# Antibody Fv design against the Eubacteriales transposon-transfer assisting protein

Target sequence: MAKIQFEQDEYLTMAMFEDKTRTKTMQGMRECLQFIKEDQELTEIVKSTIRKMKSITDEEFKAIDLAPYKQEEGES

Starting Fv, numbered sequentially along each chain: VH: QVQLQQPGAELVKPGASVRLSCKASGYSLKFEAIYWVRQRPGQGLQSIGGIYTSSGATNFNERFKTKATLTVDKSSSIAYLQLNSLTSEDSAVYYCTRSDFGDDDKLTGYWGQGTLVTVSA VL: DIQMTQTTSSLSASLGDRVTISCRASQDIEDYLNWYQQKPDGTVKLLIYYADELGSGVSSRFSGSGSGTDYSLTIKNLEQEDIATYFCQQDSEAPMTFGGGTKLEIK

Predicted complex (target, then binder):
Amino acid sequence: MAKIQFEQDEYLTMAMFEDKTRTKTMQGMRECLQFIKEDQELTEIVKSTIRKMKSITDEEFKAIDLAPYKQEEGES
Amino acid sequence: QVQLQQPGAELVKPGASVRLSCKASGYSLKFEAIYWVRQRPGQGLQSIGGIYTSSGATNFNERFKTKATLTVDKSSSIAYLQLNSLTSEDSAVYYCTRSDFGDDDKLTGYWGQGTLVTVSA
Amino acid sequence: DIQMTQTTSSLSASLGDRVTISCRASQDIEDYLNWYQQKPDGTVKLLIYYADELGSGVSSRFSGSGSGTDYSLTIKNLEQEDIATYFCQQDSEAPMTFGGGTKLEIK
Repeated sequence: MAKIQFEQDEYLTMAMFEDKTRTKTMQGMRECLQFIKEDQELTEIVKSTIRKMKSITDEEFKAIDLAPYKQEEGES
Repeated sequence: QVQLQQPGAELVKPGASVRLSCKASGYSLKFEAIYWVRQRPGQGLQSIGGIYTSSGATNFNERFKTKATLTVDKSSSIAYLQLNSLTSEDSAVYYCTRSDFGDDDKLTGYWGQGTLVTVSA
Repeated sequence: DIQMTQTTSSLSASLGDRVTISCRASQDIEDYLNWYQQKPDGTVKLLIYYADELGSGVSSRFSGSGSGTDYSLTIKNLEQEDIATYFCQQDSEAPMTFGGGTKLEIK
């Protein structure tokens, strides 16, 4: 088992790009890098998130509860 | 499956603008990018830029920053490349492309058939 | 921008041969390196992504290797349908960039 801990902004990143699988979620983040090149801080957060996700299993990813990190629907 | 449909050809005059379309089917546009690539006769592939369909954010190769504009119409699933101030050097095939996972969990690079743009006086 | 260099612009080989096509990046691209095949009719297909992962529906005669700045595509047991131009492409940093291509001819 990997001892990977995600930072708060990395959980937010995963929640933003969440898709059906770990692999598709990482691919969305990878594609995002092409659009944030001038923001070095954000680029490093996204790259770090991808790197950590590569080191966990699909089952470990599925076990992560991303709901707390998603924007709520229905706000006025 | 994913398909990217492009018109086959466009004939334009120098100095004019043209808008090329790329109609996507068989997938959701959420958090996905459409990239555009130019290939001049006998030359290699040149990346123009990409557009992130959810936000409309764009990225451009420096050579195309003032030449090209990228947009997406999410309701019709059509991405657009507009080329401005055309010269004969812009005569090329223009491809749109994106990636998605196939049934075998391996990445597939989907490419349109390309639009041949001819700039002729 | 990251420059991608394919120093061999054309290559001639025989059916059944094994060939290797090289690609060099101007900086470390952390395995964010793809290989594409463009057939003479202009159609483009992804062969390899993440330096060594086989694309969907791609023959295992193709393989990728390398790391850092130096990458290669290997094609074994060359077949007639392998006549194409092969491009490397990085997506480590915006903007994405392509190598100049290596045209493969079989004789």

All structures here are computed, and every statement about binding rests on a prediction of interface quality, not a measurement.

## Trial 1: VL Y32F

VL Y32F scores far above the starting design and becomes the reference. The CDR-L1 tyrosine rested against target R30, whereas phenylalanine also reaches target L33, K47 and I50. Removing the hydroxyl probably lets the ring settle into this partly hydrophobic patch between helices. Elsewhere, VH S99 and D105 gain hydrogen bonds to target Q27 and T21, while VH D100 loses its salt bridge to target K24.

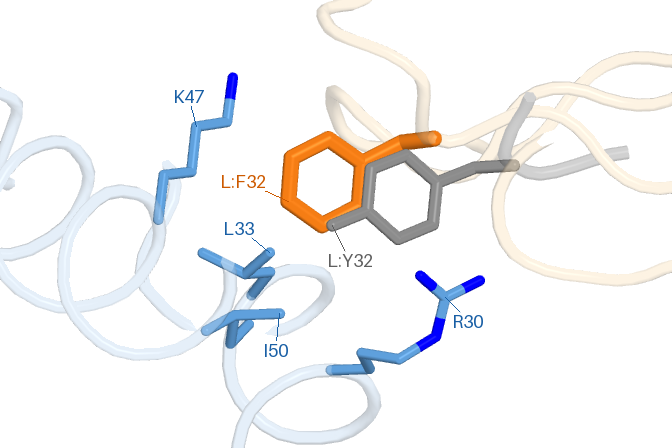
VL Y32F beside target R30, L33, K47 and I50, with the old side chain gray, the new one orange and the target's residues blue. Dashes in these pictures mark polar contacts in a single prediction; a bond that most other predictions lack is treated as absent in the text.

## Trial 2: VH L29F+Y52K+S99R

With VH L29F+Y52K+S99R, the modelled interaction gets stronger, and all three mutations are carried forward. In CDR-H3, arginine replaces serine's hydrogen bonds to target Q27 and E31 with a salt bridge to E31, although it lies near the positive target R30. VH position 29 shifts from target K24 to Q27, and VH K52 keeps the tyrosine's contact with target F35. The new charge pair may help, but no mutation is tested alone.

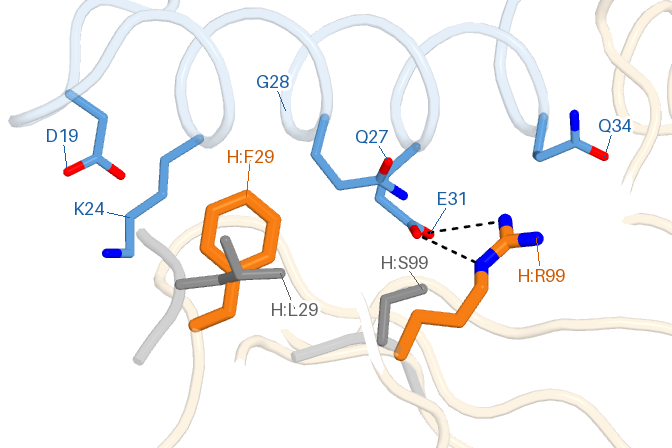
VH L29F and S99R with target K24, Q27, G28, E31 and Q34.

## Trial 3: VL E30Q

VL E30Q leaves predicted binding about level, so the reference stands. The CDR-L1 glutamate formed a salt bridge with target K47, while glutamine only grazes K47 and E44. The bridge seems to contribute little, perhaps because the neighbouring acidic target E44 offsets it.

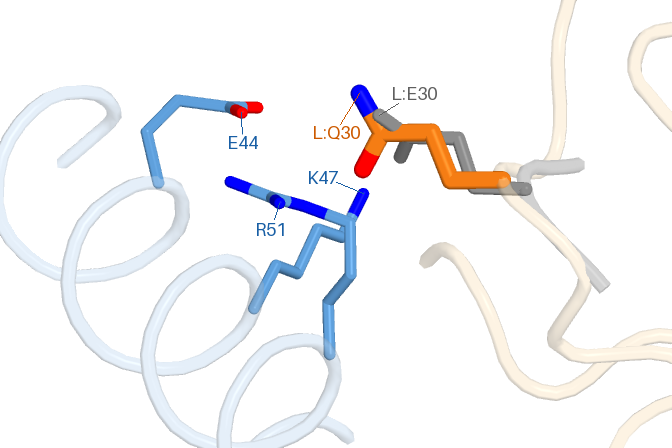
VL E30Q with target E44, K47 and R51.

## Trial 4: VL Y50F

VL Y50F scores alongside the reference and is not kept. Both CDR-L2 rings lie against target I50 and K54 and preserve a backbone-mediated hydrogen bond with K54. The hydroxyl appears dispensable here, but removing it brings no gain.

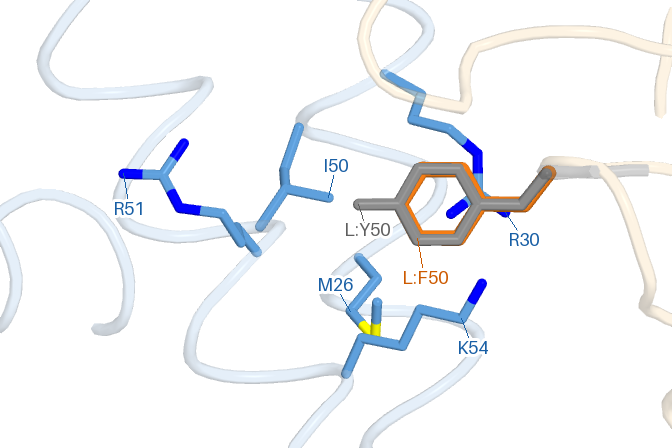
VL Y50F with target M26, R30, I50 and K54.

## Trial 5: VH F31L

VH F31L is predicted to diminish binding and is dropped. In CDR-H1, phenylalanine covers target F17 and G28, but leucine reaches only G28. The contacts of VH F29 with target Q27 and VH D105 with target K24 also disappear. A smaller aliphatic group apparently cannot replace the ring against F17.

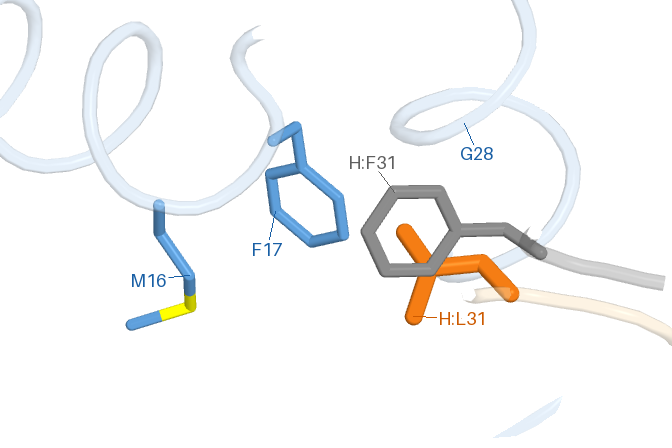
VH F31L with target M16, F17 and G28.

## Trial 6: VH F31Y

VH F31Y performs much like the reference in silico and is not adopted. Tyrosine retains the contacts with both target F17 and G28. Together with the leucine result, this suggests that the aromatic ring matters and an added hydroxyl is tolerated.

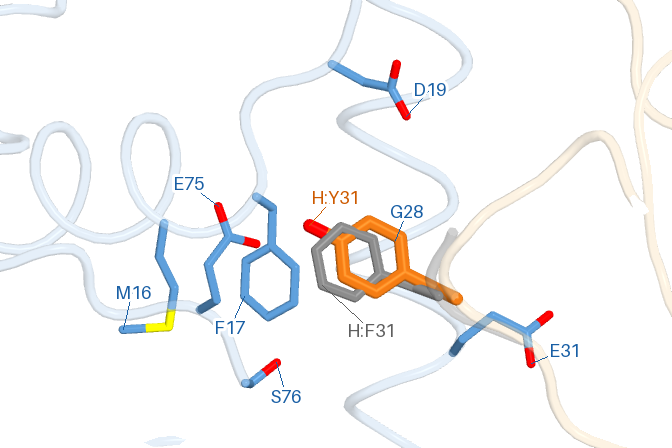
VH F31Y with target M16, F17, G28 and E31.

## Trial 7: VL Y49Q

With VL Y49Q, the modelled interaction holds steady, and the reference is unchanged. This framework tyrosine only brushed target T23 and R30, whereas glutamine hydrogen-bonds to R30. However, VH D105 loses its hydrogen bonds to target T21 and T23, which may cancel any benefit.

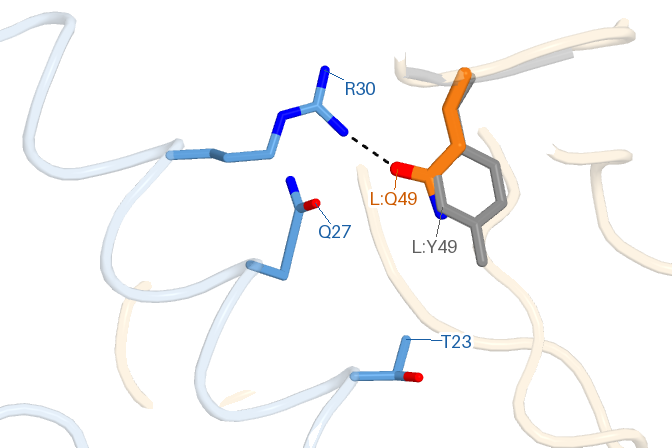
VL Y49Q with target T23, Q27 and R30.

## Trial 8: VL P95R

VL P95R makes no appreciable difference to predicted binding and is set aside. The CDR-L3 proline sat at the fringe of target Q34 and K37, and arginine merely skims Q34. Small shifts occur elsewhere, but the new charge finds no partner on the target.

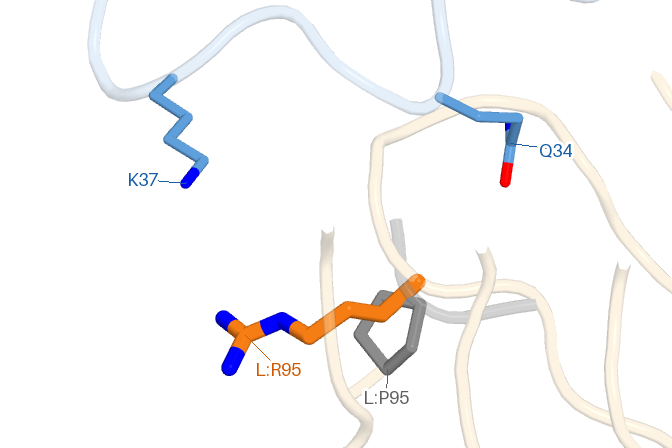
VL P95R with target Q34 and K37.

## Trial 9: VH F31I + VL Y50D+D91S

VH F31I + VL Y50D+D91S underperforms the reference in silico and is discarded. VH I31 trades target F17 and G28 for E31. VL D50 gives up target I50 and forms a salt bridge to target R30, while VL S91 loses the aspartate's bridge to that same arginine. VH R99 also loses its pairing with target E31. The missing aromatic contacts are a plausible cause, though the effects cannot be separated.

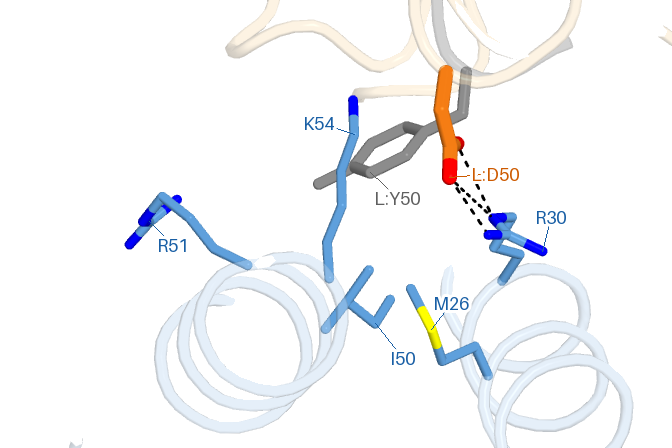
VL Y50D with target M26, R30, I50 and K54.

## Trial 10: VH G50Y+F101Y + VL P95Y

VH G50Y+F101Y + VL P95Y scores far below the reference and is rejected. Previously, VH F101 lay against target T23, K24 and Q27, while VH G50 and VL P95 were at the margins of target F35 and Q34, respectively. The variant has no reliably predicted placement, so its contacts cannot explain the result. Crowding by tyrosines in place of small residues is one possibility.

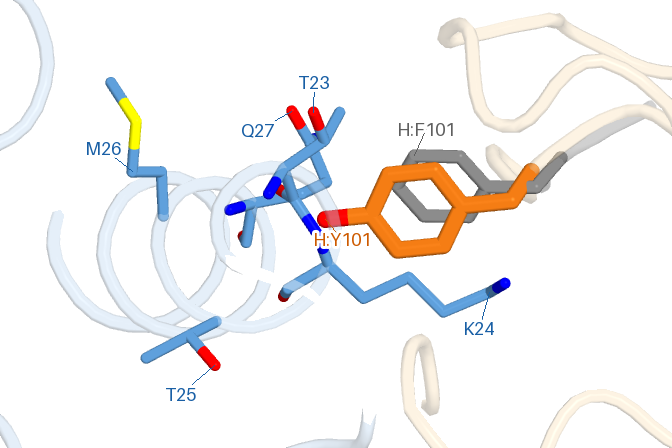
VH F101Y with target T23, K24 and Q27, the variant laid onto the earlier design's pose.

## Trial 11: VH F31L+D105T + VL A94F

Under VH F31L+D105T + VL A94F, the modelled interaction gets much weaker, and the reference stays. VH L31 has no stable target contact. VH T105 loses the aspartate's hydrogen bonds to target T21 and T23 and its salt bridge to K24. VL F94 keeps target Q34 but no longer rests on K37. VH F31L is unfavorable alone, and the other mutations probably add to the loss.

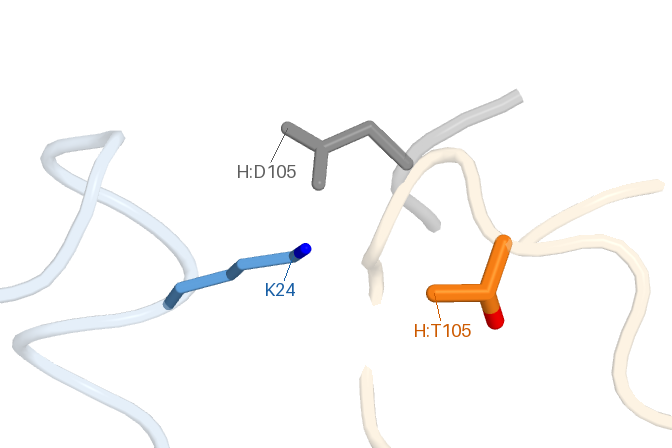
VH D105T with target K24, the old binder laid onto the new pose.

## Trial 12: VH F101V

VH F101V is predicted to boost binding and becomes the reference. Valine touches the same target T23, K24 and Q27 as phenylalanine. Nearby, VH D105 adds packing and a backbone-mediated hydrogen bond with target T23, although it loses its K24 salt bridge and approaches the acidic target D58. A compact nonpolar side chain may let CDR-H3 sit closer to the start of this helix.

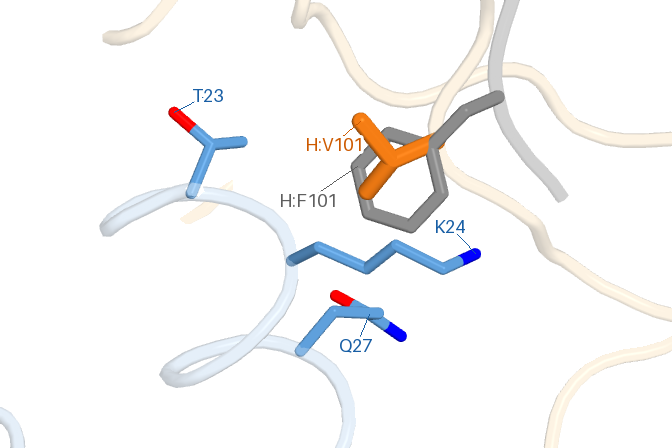
VH F101V with target T23, K24 and Q27.

## Trial 13: VH A57K+N59Y+D105G

VH A57K+N59Y+D105G scores below the new reference and is not retained. In CDR-H2, K57 gains packing and a hydrogen bond at target F35, while Y59 exchanges a hydrogen bond to the target Q34 backbone for contact with Q34 and F35. VH G105 keeps only a backbone hydrogen bond to target T23. The added CDR-H2 contacts seem insufficient to offset the lost polar ones, which include the VL E93 salt bridge to target K37.

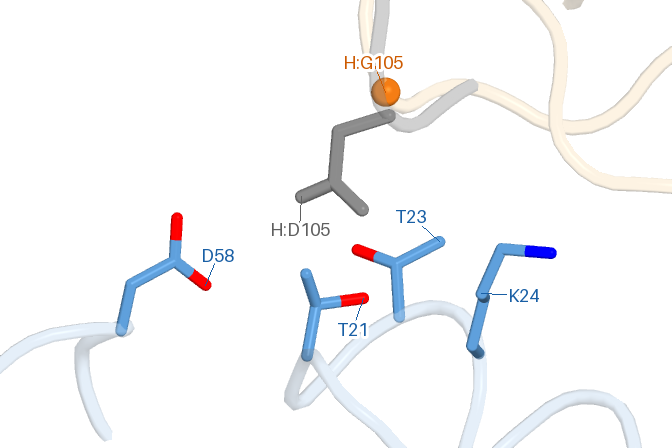
VH D105G with target T21, T23, K24 and D58.

## Trial 14: VH V101D

VH V101D weakens the modelled interaction, so valine stays. Aspartate forms a salt bridge with target K24 but loses contact with T23 and Q27, and VH D105 stops packing against T23. A snug nonpolar fit appears to be worth more here than a charge pair.

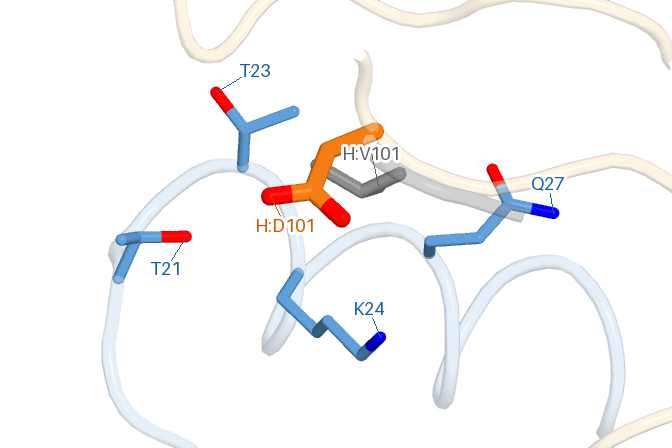
VH V101D with target T21, T23, K24 and Q27.

## Trial 15: VH K52V + VL E30D+E53Q

VH K52V + VL E30D+E53Q underperforms in silico and is dropped. VH V52 still touches target F35, and VL D30 switches its salt bridge from target K47 to R51. VL Q53 loses the glutamate's bridge to target K54, while VL E93 and A94 lose interactions with target K37. Poorer pairing with these lysines may explain the decline, but no single mutation can be blamed.

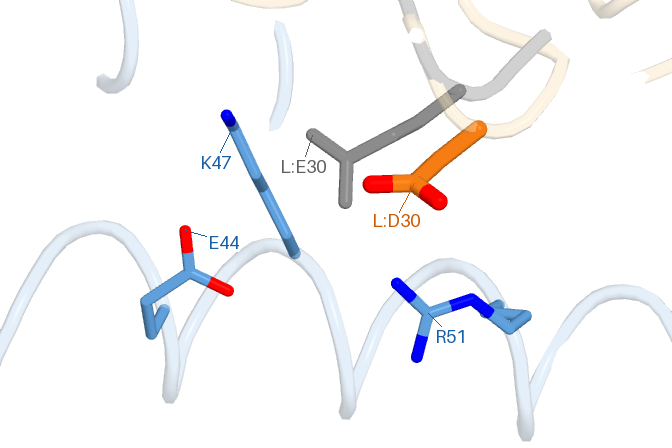
VL E30D with target E44, K47 and R51.

## Final design and target preferences

The best design comes from trial 12 and carries VH L29F+Y52K+S99R+F101V + VL Y32F. Its interface is confidently modelled, and its predicted binding is far stronger than that of the starting Fv.

Final sequence: VH: QVQLQQPGAELVKPGASVRLSCKASGYSFKFEAIYWVRQRPGQGLQSIGGIKTSSGATNFNERFKTKATLTVDKSSSIAYLQLNSLTSEDSAVYYCTRRDVGDDDKLTGYWGQGTLVTVSA VL: DIQMTQTTSSLSASLGDRVTISCRASQDIEDFLNWYQQKPDGTVKLLIYYADELGSGVSSRFSGSGSGTDYSLTIKNLEQEDIATYFCQQDSEAPMTFGGGTKLEIK

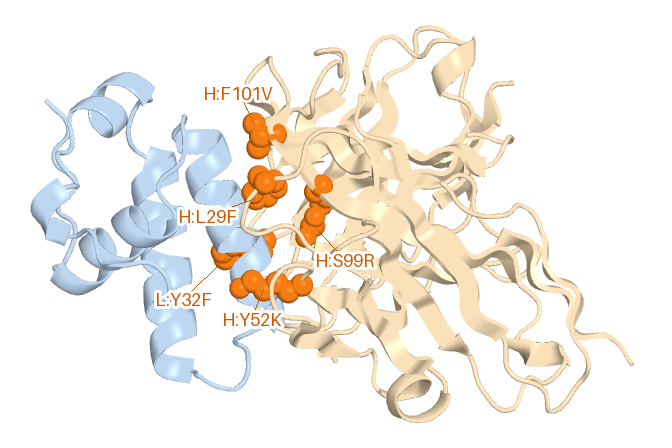
The final complex, with the target pale blue, the binder pale orange and side chains that differ from the start as orange spheres.

The predictions most clearly favor three nonpolar contacts: phenylalanine at VL 32 against target L33, K47 and I50; an aromatic ring at VH 31 against target F17 and G28; and a compact valine at VH 101 against target T23, K24 and Q27.

With less direct evidence, they favor a ring at VL 50 over target I50 and K54, arginine at VH 99 opposite target E31, and aspartate at VH 105 for hydrogen bonds to target T21 and T23. Acidic VL residues at 52, 53 and 93 complement target K54 and K37. VL 30, 49 and 95 each tolerate a polar substitution without gain.

The predictions argue against aliphatic residues at VH 31, aspartate at VH 101, and introducing tyrosines at VH 50, VH 101 and VL 95 together. An extra salt bridge is not expected to repay the loss of well-fitted packing.